How does a binder hold on to a stretch of β-sheet where greasy and charged side chains lie side by side? This site on acetolactate synthase from Eubacteriales offers phenylalanines and valines, which favor burial, among serines, arginines and acidic residues, which need water or a polar partner. A binder has to cover the first group without stranding the second.

The target sequence, possibly a single domain of the enzyme: MIIKQLSVFVENKKGKLGFITEKLAENDVDISALSLADTTDFGVLRLIVDKPDVAYRALMESGVVVRISDVVAVAMDDVPGGVSSALKVLNDKDIGIEYVYACVGKTPGKALMVIKPDELDRAEAELYQAGYGKISPADIYRI

The starting binder, a 113-residue nanobody: EVQLVESGGGVVQPGGSLRLSCVASRIISKLNMVAWYRQTPGNQRDWLATILSDGLSPYADSVKGRFTVSRDNAKNTVYLQMNSLRPEDTALYYCRDEEREYWGQGTLVTVSS

All structures and binding changes here are computed predictions, not measurements. Numbering runs sequentially along each chain, with no antibody scheme, and both chains have an E98. Each variant is compared with the baseline, the best design up to that point.

What is the expected binding outcome of A35Q? Probably diminished binding, so the starting design remains the baseline. A35, in the binder's CDR1, makes no steady contact with the target, and the glutamine variant cannot be placed on the site with confidence. No lost contact explains this, though the longer, polar side chain may not fit where a methyl group does.

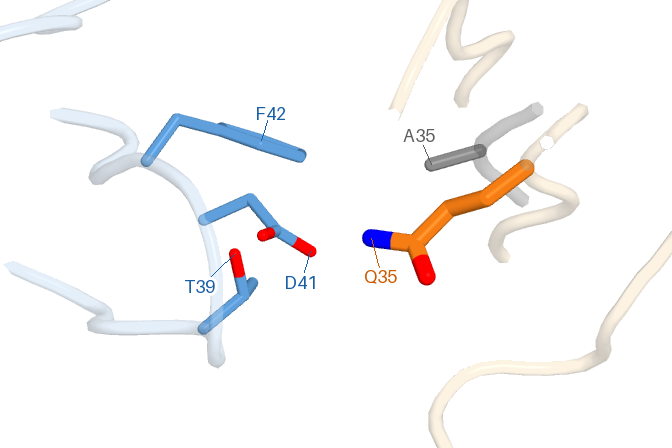
A35Q is shown with the old side chain in gray, the new one in orange and target residues T39, D41 and F42 in blue. Dashes in these pictures mark polar contacts in a single prediction; the text counts only contacts that most of the models share.

Is it true that K30N/D54Q/P58L/R96H would impair recognition of the target? True; predicted recognition is greatly impaired, and the variant is dropped. In the baseline, K30 of CDR1 forms a salt bridge with target D118. In CDR2, D54 hydrogen-bonds to target S7 and R67, while P58 rests on target F9. R96 of CDR3 has no steady partner. The variant has no reliable modelled position, and the blame cannot be assigned to any one replacement.

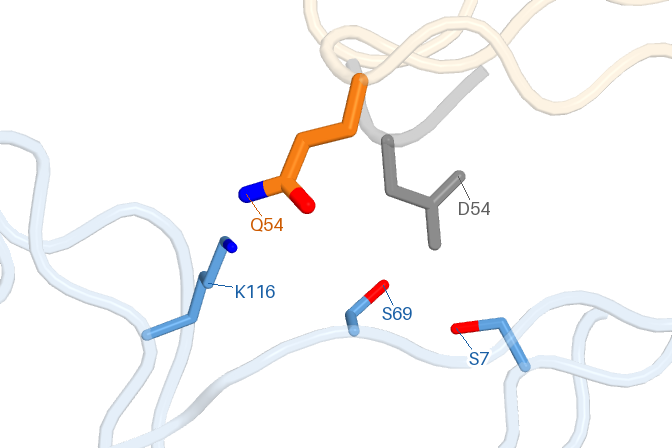
D54Q appears near target S7, S69 and K116, with the variant laid onto the baseline's pose.

If the L56W variant were made, would it lose grip on the target? Yes, its grip is expected to loosen sharply, so leucine stays. L56 of CDR2 nestles among target S7, F9, V44, V65, V66 and R67. With tryptophan, no convincing bound arrangement emerges. Both residues are hydrophobic, which suggests that the indole ring is too large or the wrong shape for this spot.

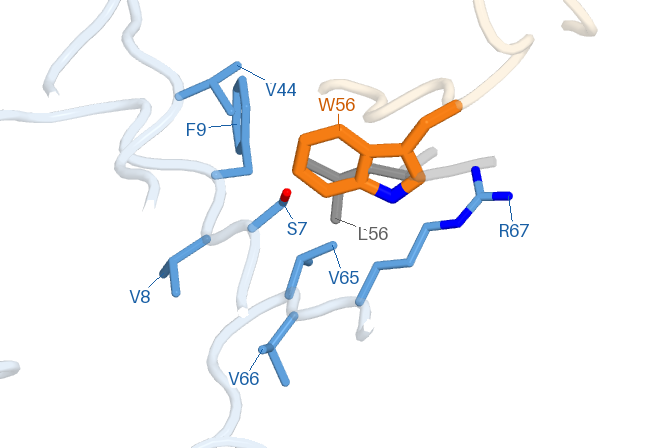
L56W is shown among target S7, V8, F9, V44, V65, V66 and R67.

Is this binder improved by P58G? It appears so: predicted binding improves, and the variant becomes the baseline. Proline at this CDR2 position lies against target F9, whereas glycine only grazes it. Binder T50 now meets F9, while the hydrogen bonds from binder Y37 to target D41 and from binder D54 to target S7 disappear. The contacts alone do not explain the gain. Removing proline's rigid ring may let CDR2 settle more comfortably on the sheet.

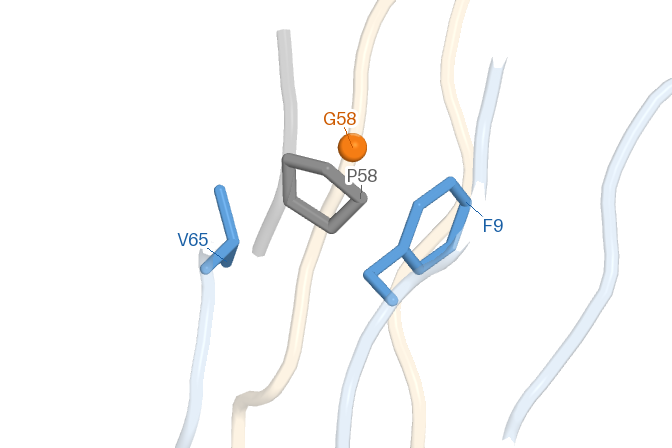
P58G is shown beside target F9 and V65.

Is the D54S variant a weaker or stronger partner for the target? Much weaker, by prediction, and aspartate is kept. In the baseline, binder D54 has a backbone hydrogen bond with target R67 and a hydrogen bond to target S69. The serine variant finds no dependable pose. Serine is shorter and uncharged, so it may fail to reach S69 or to complement the nearby arginine.

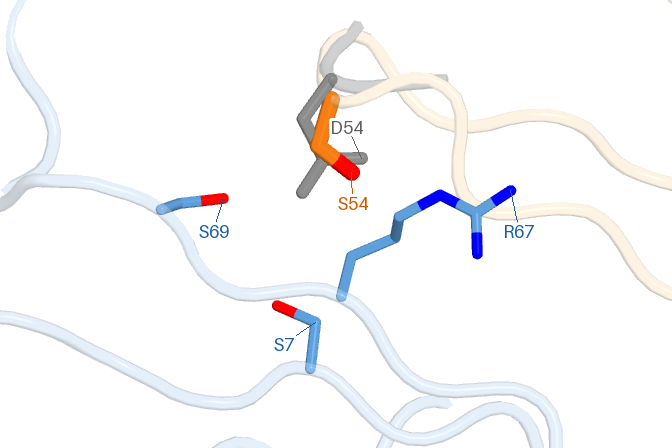
D54S is shown with target S7, R67 and S69.

What should be expected of L56I? Probably diminished binding, which leaves the baseline in place. The binder's leucine contacts target S7, F9, V65, V66 and R67. Isoleucine keeps most of these, picking up V8 and losing V66. Since the two are equal in size, shape is the likely cause: isoleucine branches next to the backbone and may sit less snugly.

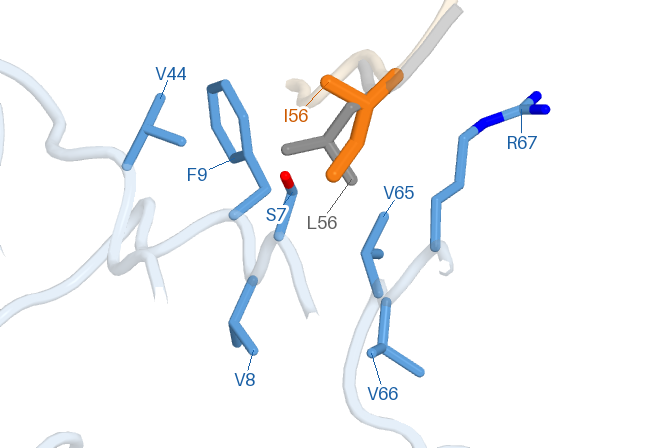
L56I is shown among target S7, V8, F9, V44, V65, V66 and R67.

Would S57P impair recognition of the target? Yes, modelled recognition is impaired, so serine remains. S57 of CDR2 only brushes target F9 and V65, and proline does the same while adding a faint contact with target R67. So small a difference explains little. Proline removes a backbone NH and restricts the chain right beside binder L56, which may be the real cost.

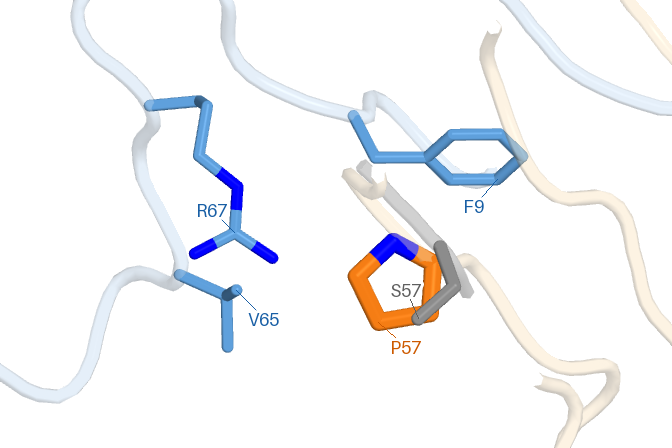
S57P is shown near target F9, V65 and R67.

Would an L56E variant lose grip on the target? Yes, its predicted grip loosens greatly, and it is discarded. Where the binder's leucine covers target F9, V65, V66 and their neighbors, glutamate leaves the complex without a trustworthy structure. Target R67 is close, but burying a carboxylate on this mostly nonpolar patch probably costs more than the arginine could repay.

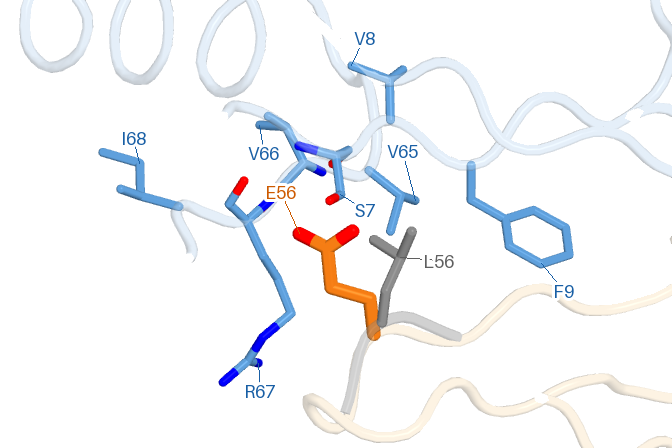
L56E is laid onto the baseline's pose among target residues including F9, V65, V66 and R67.

Is this binder improved by S29Y/N32Y/E99D/E101G? It appears so; computed binding improves, and all four replacements join the baseline. In CDR1, N32 lies against target E98. Tyrosine keeps that contact and extends to target D118, both packing and hydrogen-bonding there. In CDR3, E99 skims target E98, while D99 has no steady contact, and positions 29 and 101 have none before or after. Elsewhere, binder D54 gains packing against target R67, and binder K30 loses a salt bridge with target E98. The tyrosine's reach and a reduced negative charge facing an acidic edge are both plausible contributors, but this variant cannot separate them.

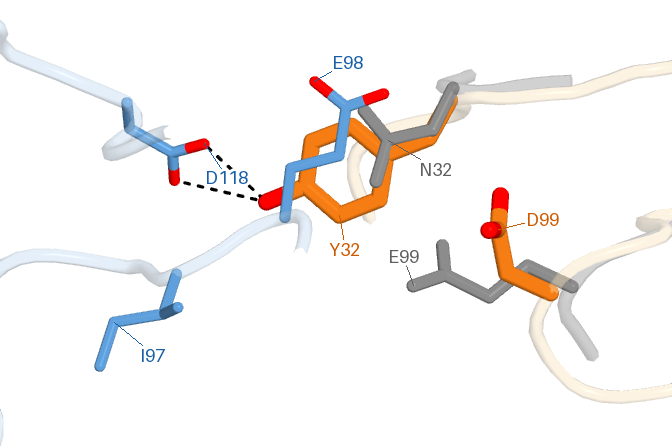
N32Y and E99D are shown with target I97, E98 and D118.

Is the L52W/S53I/G55Y/E98I variant a weaker or stronger partner? Far weaker, the prediction says, so none of these is adopted. In CDR2, W52 adds target F42 to leucine's contacts with F9 and V44, I53 gives up serine's hydrogen bond to target E98, and Y55 hardly meets target R67, much like glycine. In CDR3, binder I98 rests on F42 as the glutamate does. Some contacts appear elsewhere, including a hydrogen bond from binder Y37 to target D41, but binder Y32, D54 and L56 lose packing against target D118, R67 and V8, respectively. The added bulk may shift the whole interface out of its better fit.

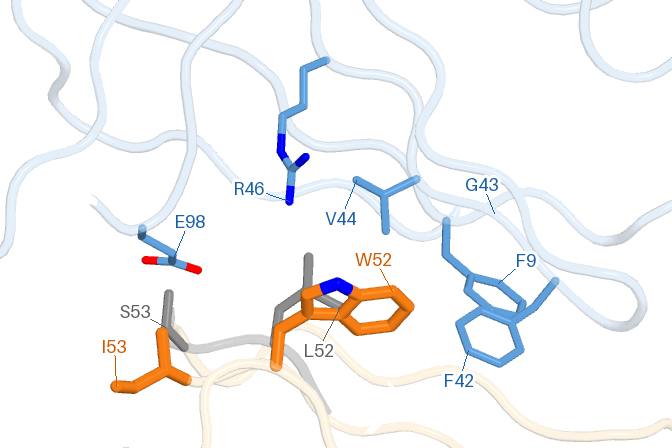
L52W and S53I are shown with target F9, F42, G43, V44, R46 and E98.

What is the expected binding outcome of K30N/T50L/S53I/D54L? Probably much diminished binding, and the baseline stands. Binder K30 pairs with target D118, T50 lies on target F9 and F42, S53 hydrogen-bonds to target E98, and D54 engages target R67 and S69. The variant cannot be positioned reliably. Losing so much polar complementarity is a likely cause, and the D54S result suggests that losing the aspartate could be enough.

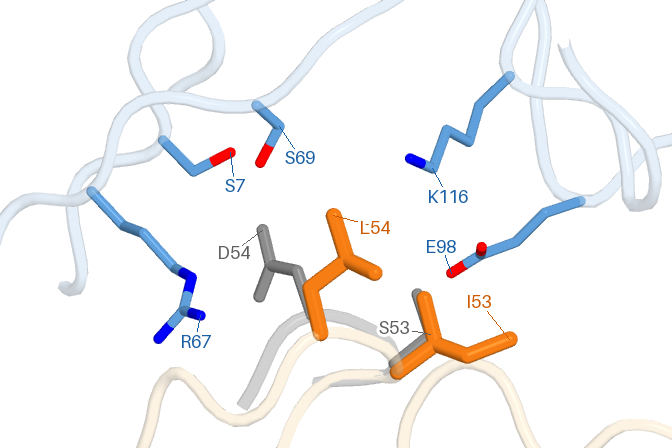
D54L and S53I are laid onto the baseline's pose near target S7, R67, S69, E98 and K116.

Is it true that Y32K would impair recognition? True; recognition is predicted to suffer, so tyrosine stays. Lysine at this CDR1 position still lies against target E98 but loses the packing and hydrogen bond with target D118, and it forms no salt bridge with either acid. This supports a role for the tyrosine's ring and hydroxyl that a positive charge does not fill.

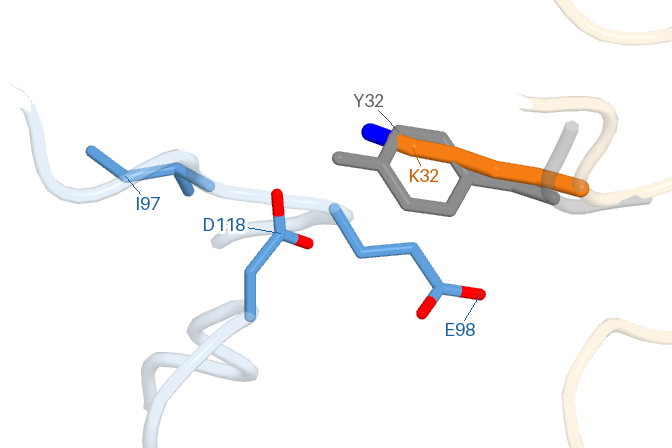
Y32K is shown beside target I97, E98 and D118.

If the S53R variant were made, would it lose grip? No, its modelled grip stays about the same, and the baseline is unchanged. The binder's serine hydrogen-bonds to target E98, whereas arginine lies along E98 and forms a salt bridge with target D118. One polar interaction seems to be traded for another of similar worth.

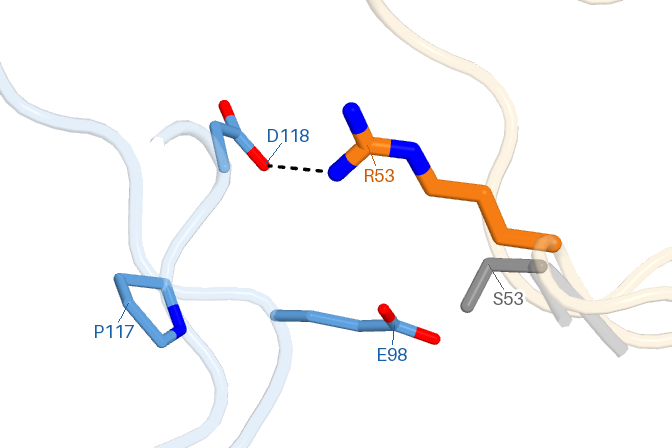
S53R is shown with target E98, P117 and D118.

Is this binder improved by K30R/S53A/S57H/G58L? It appears not; predicted binding worsens greatly, and the variant is set aside. Binder R30 preserves the salt bridge with target D118, and H57 stays as peripheral as serine. A53 loses the hydrogen bond to target E98, while L58 presses on target F9, which glycine scarcely reaches. Binder D54 gains a salt bridge with target R67, but framework W47 loses its packing on F9, and binder L56 comes away from target S7 and V8. The leucine may crowd its neighbors, though no replacement is tested alone here.

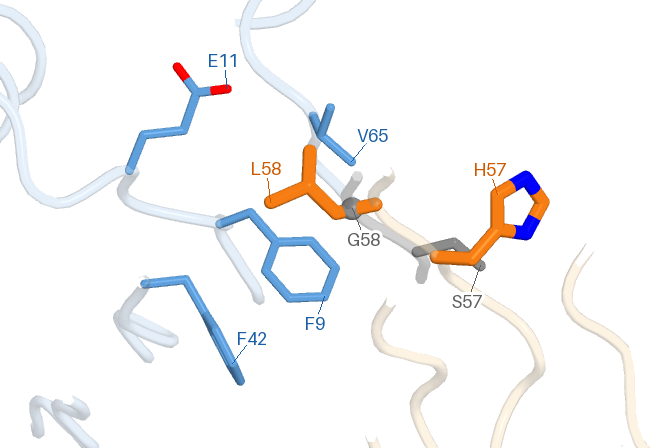
G58L and S57H are shown near target F9, E11, F42 and V65.

Is the D54Y variant a weaker or stronger partner for the target? Much weaker, as modelled, so aspartate again remains. Tyrosine keeps the packing and backbone hydrogen bond with target R67, and it both packs against and hydrogen-bonds to target S7. However, the hydrogen bond to target S69 goes, as does binder L56's contact with target V8. With both serine and tyrosine faring badly, the position seems to need aspartate's particular length and charge.

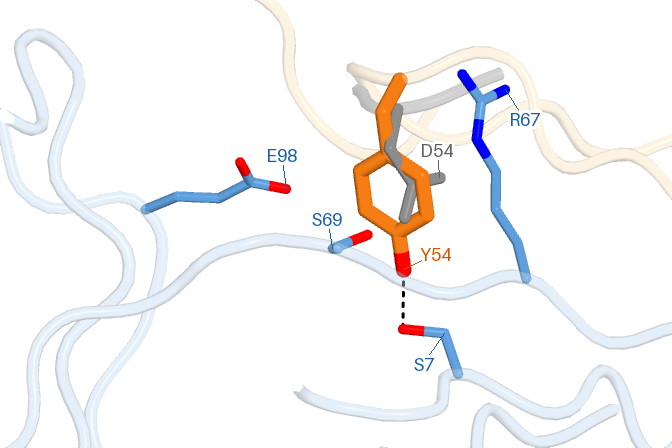
D54Y is shown with target S7, R67, S69 and E98.

What binding outcome is expected of T50V? Probably little change, and threonine is retained. Valine has nearly the same shape and covers the same target rings, F9 and F42, which suggests that this CDR2 position does not need its hydroxyl. Elsewhere, binder D54 gains a hydrogen bond to target S7 while binder D99 approaches the like-charged target E98, and these effects may offset each other.

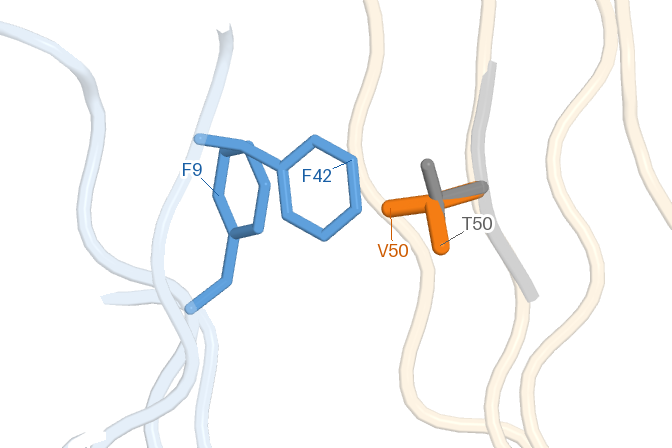
T50V is shown against target F9 and F42.

Would G55Y impair recognition of the target? No, predicted recognition stays roughly steady, and the baseline keeps glycine. Either residue at this CDR2 position makes only glancing contact with target R67, so the ring probably points mostly into solvent. Binder D54 loses its packing and backbone hydrogen bond with R67 at no evident cost, hinting that the aspartate's value lies elsewhere.

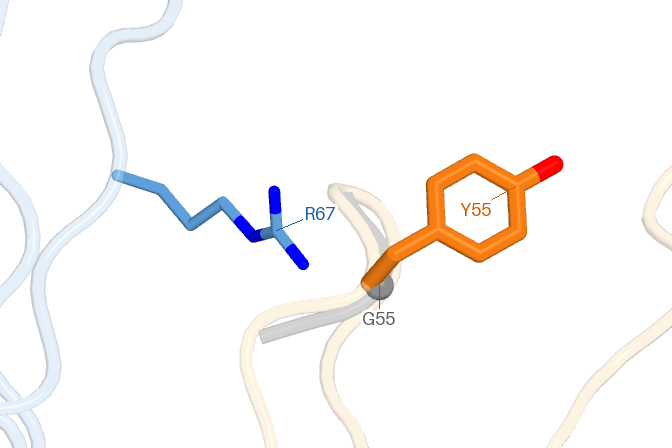
G55Y is shown beside target R67.

If the G58D variant were made, would it lose grip on the target? No, its computed grip is about the same, and it is not carried forward. Aspartate packs against target F9, which glycine only grazes, but it brings a negative charge near target E11. Binder D54 exchanges packing on target R67 for a salt bridge, while binder W47 and L56 lose their packing on target F9 and V8, respectively. Gains and losses seem to balance. This tolerance suggests that P58G helps more by removing proline than by supplying glycine.

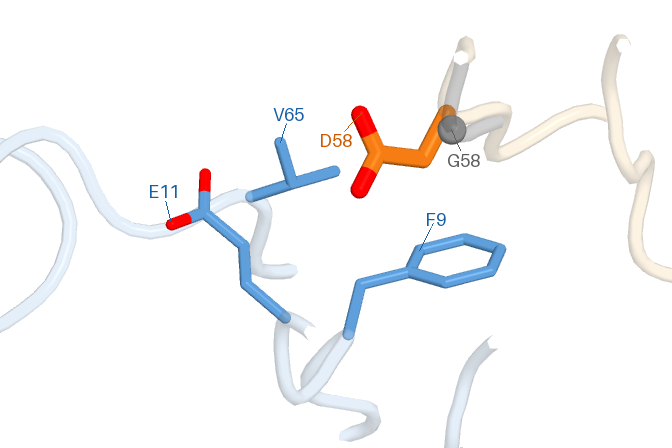
G58D is shown with target F9, E11 and V65.

The best design overall is S29Y/N32Y/P58G/E99D/E101G. It is predicted to bind far better than the starting nanobody, with moderate confidence in the modelled interface.

Its sequence: EVQLVESGGGVVQPGGSLRLSCVASRIIYKLYMVAWYRQTPGNQRDWLATILSDGLSGYADSVKGRFTVSRDNAKNTVYLQMNSLRPEDTALYYCRDEDRGYWGQGTLVTVSS

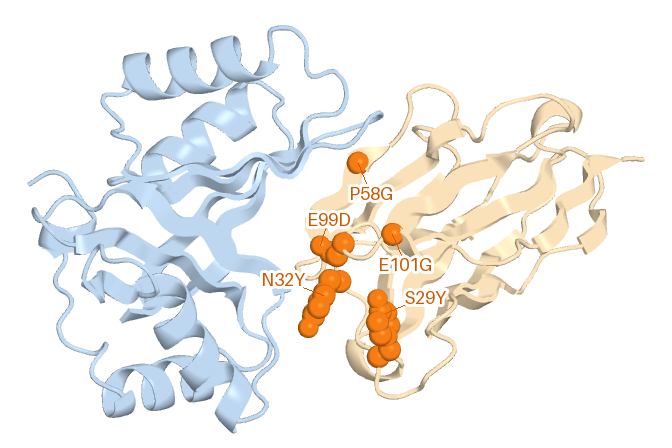
The whole final complex is shown with the target in pale blue, the binder in pale orange and the side chains that differ from the start as orange spheres.

For this target, the predictions favor a closely fitted hydrophobic center with polar partners around it. CDR2 supplies much of the interface. Binder position 56 does best with leucine against target F9, V65 and V66, and position 54 with aspartate beside target R67 and S69. Binder M33, W47, T50, L52 and E98 together cover target F9, F42 and V44, with threonine or valine serving about equally at 50.

At the acidic edge formed by target E98 and D118, the favored design presents hydrogen-bond donors and a positive charge: tyrosine at binder position 32, lysine at 30, and serine at 53, where arginine does about as well. Position 55 tolerates a tyrosine, and position 58 accepts glycine or aspartate.

The predictions argue against proline at binder positions 57 and 58, glutamine at 35, lysine at 32, replacing the aspartate at 54, and a bulkier, β-branched or acidic residue at 56. They also give no reward to hydrophobic bulk for its own sake, since a variant can gain contacts and still be a much weaker predicted partner when the existing fit is disturbed.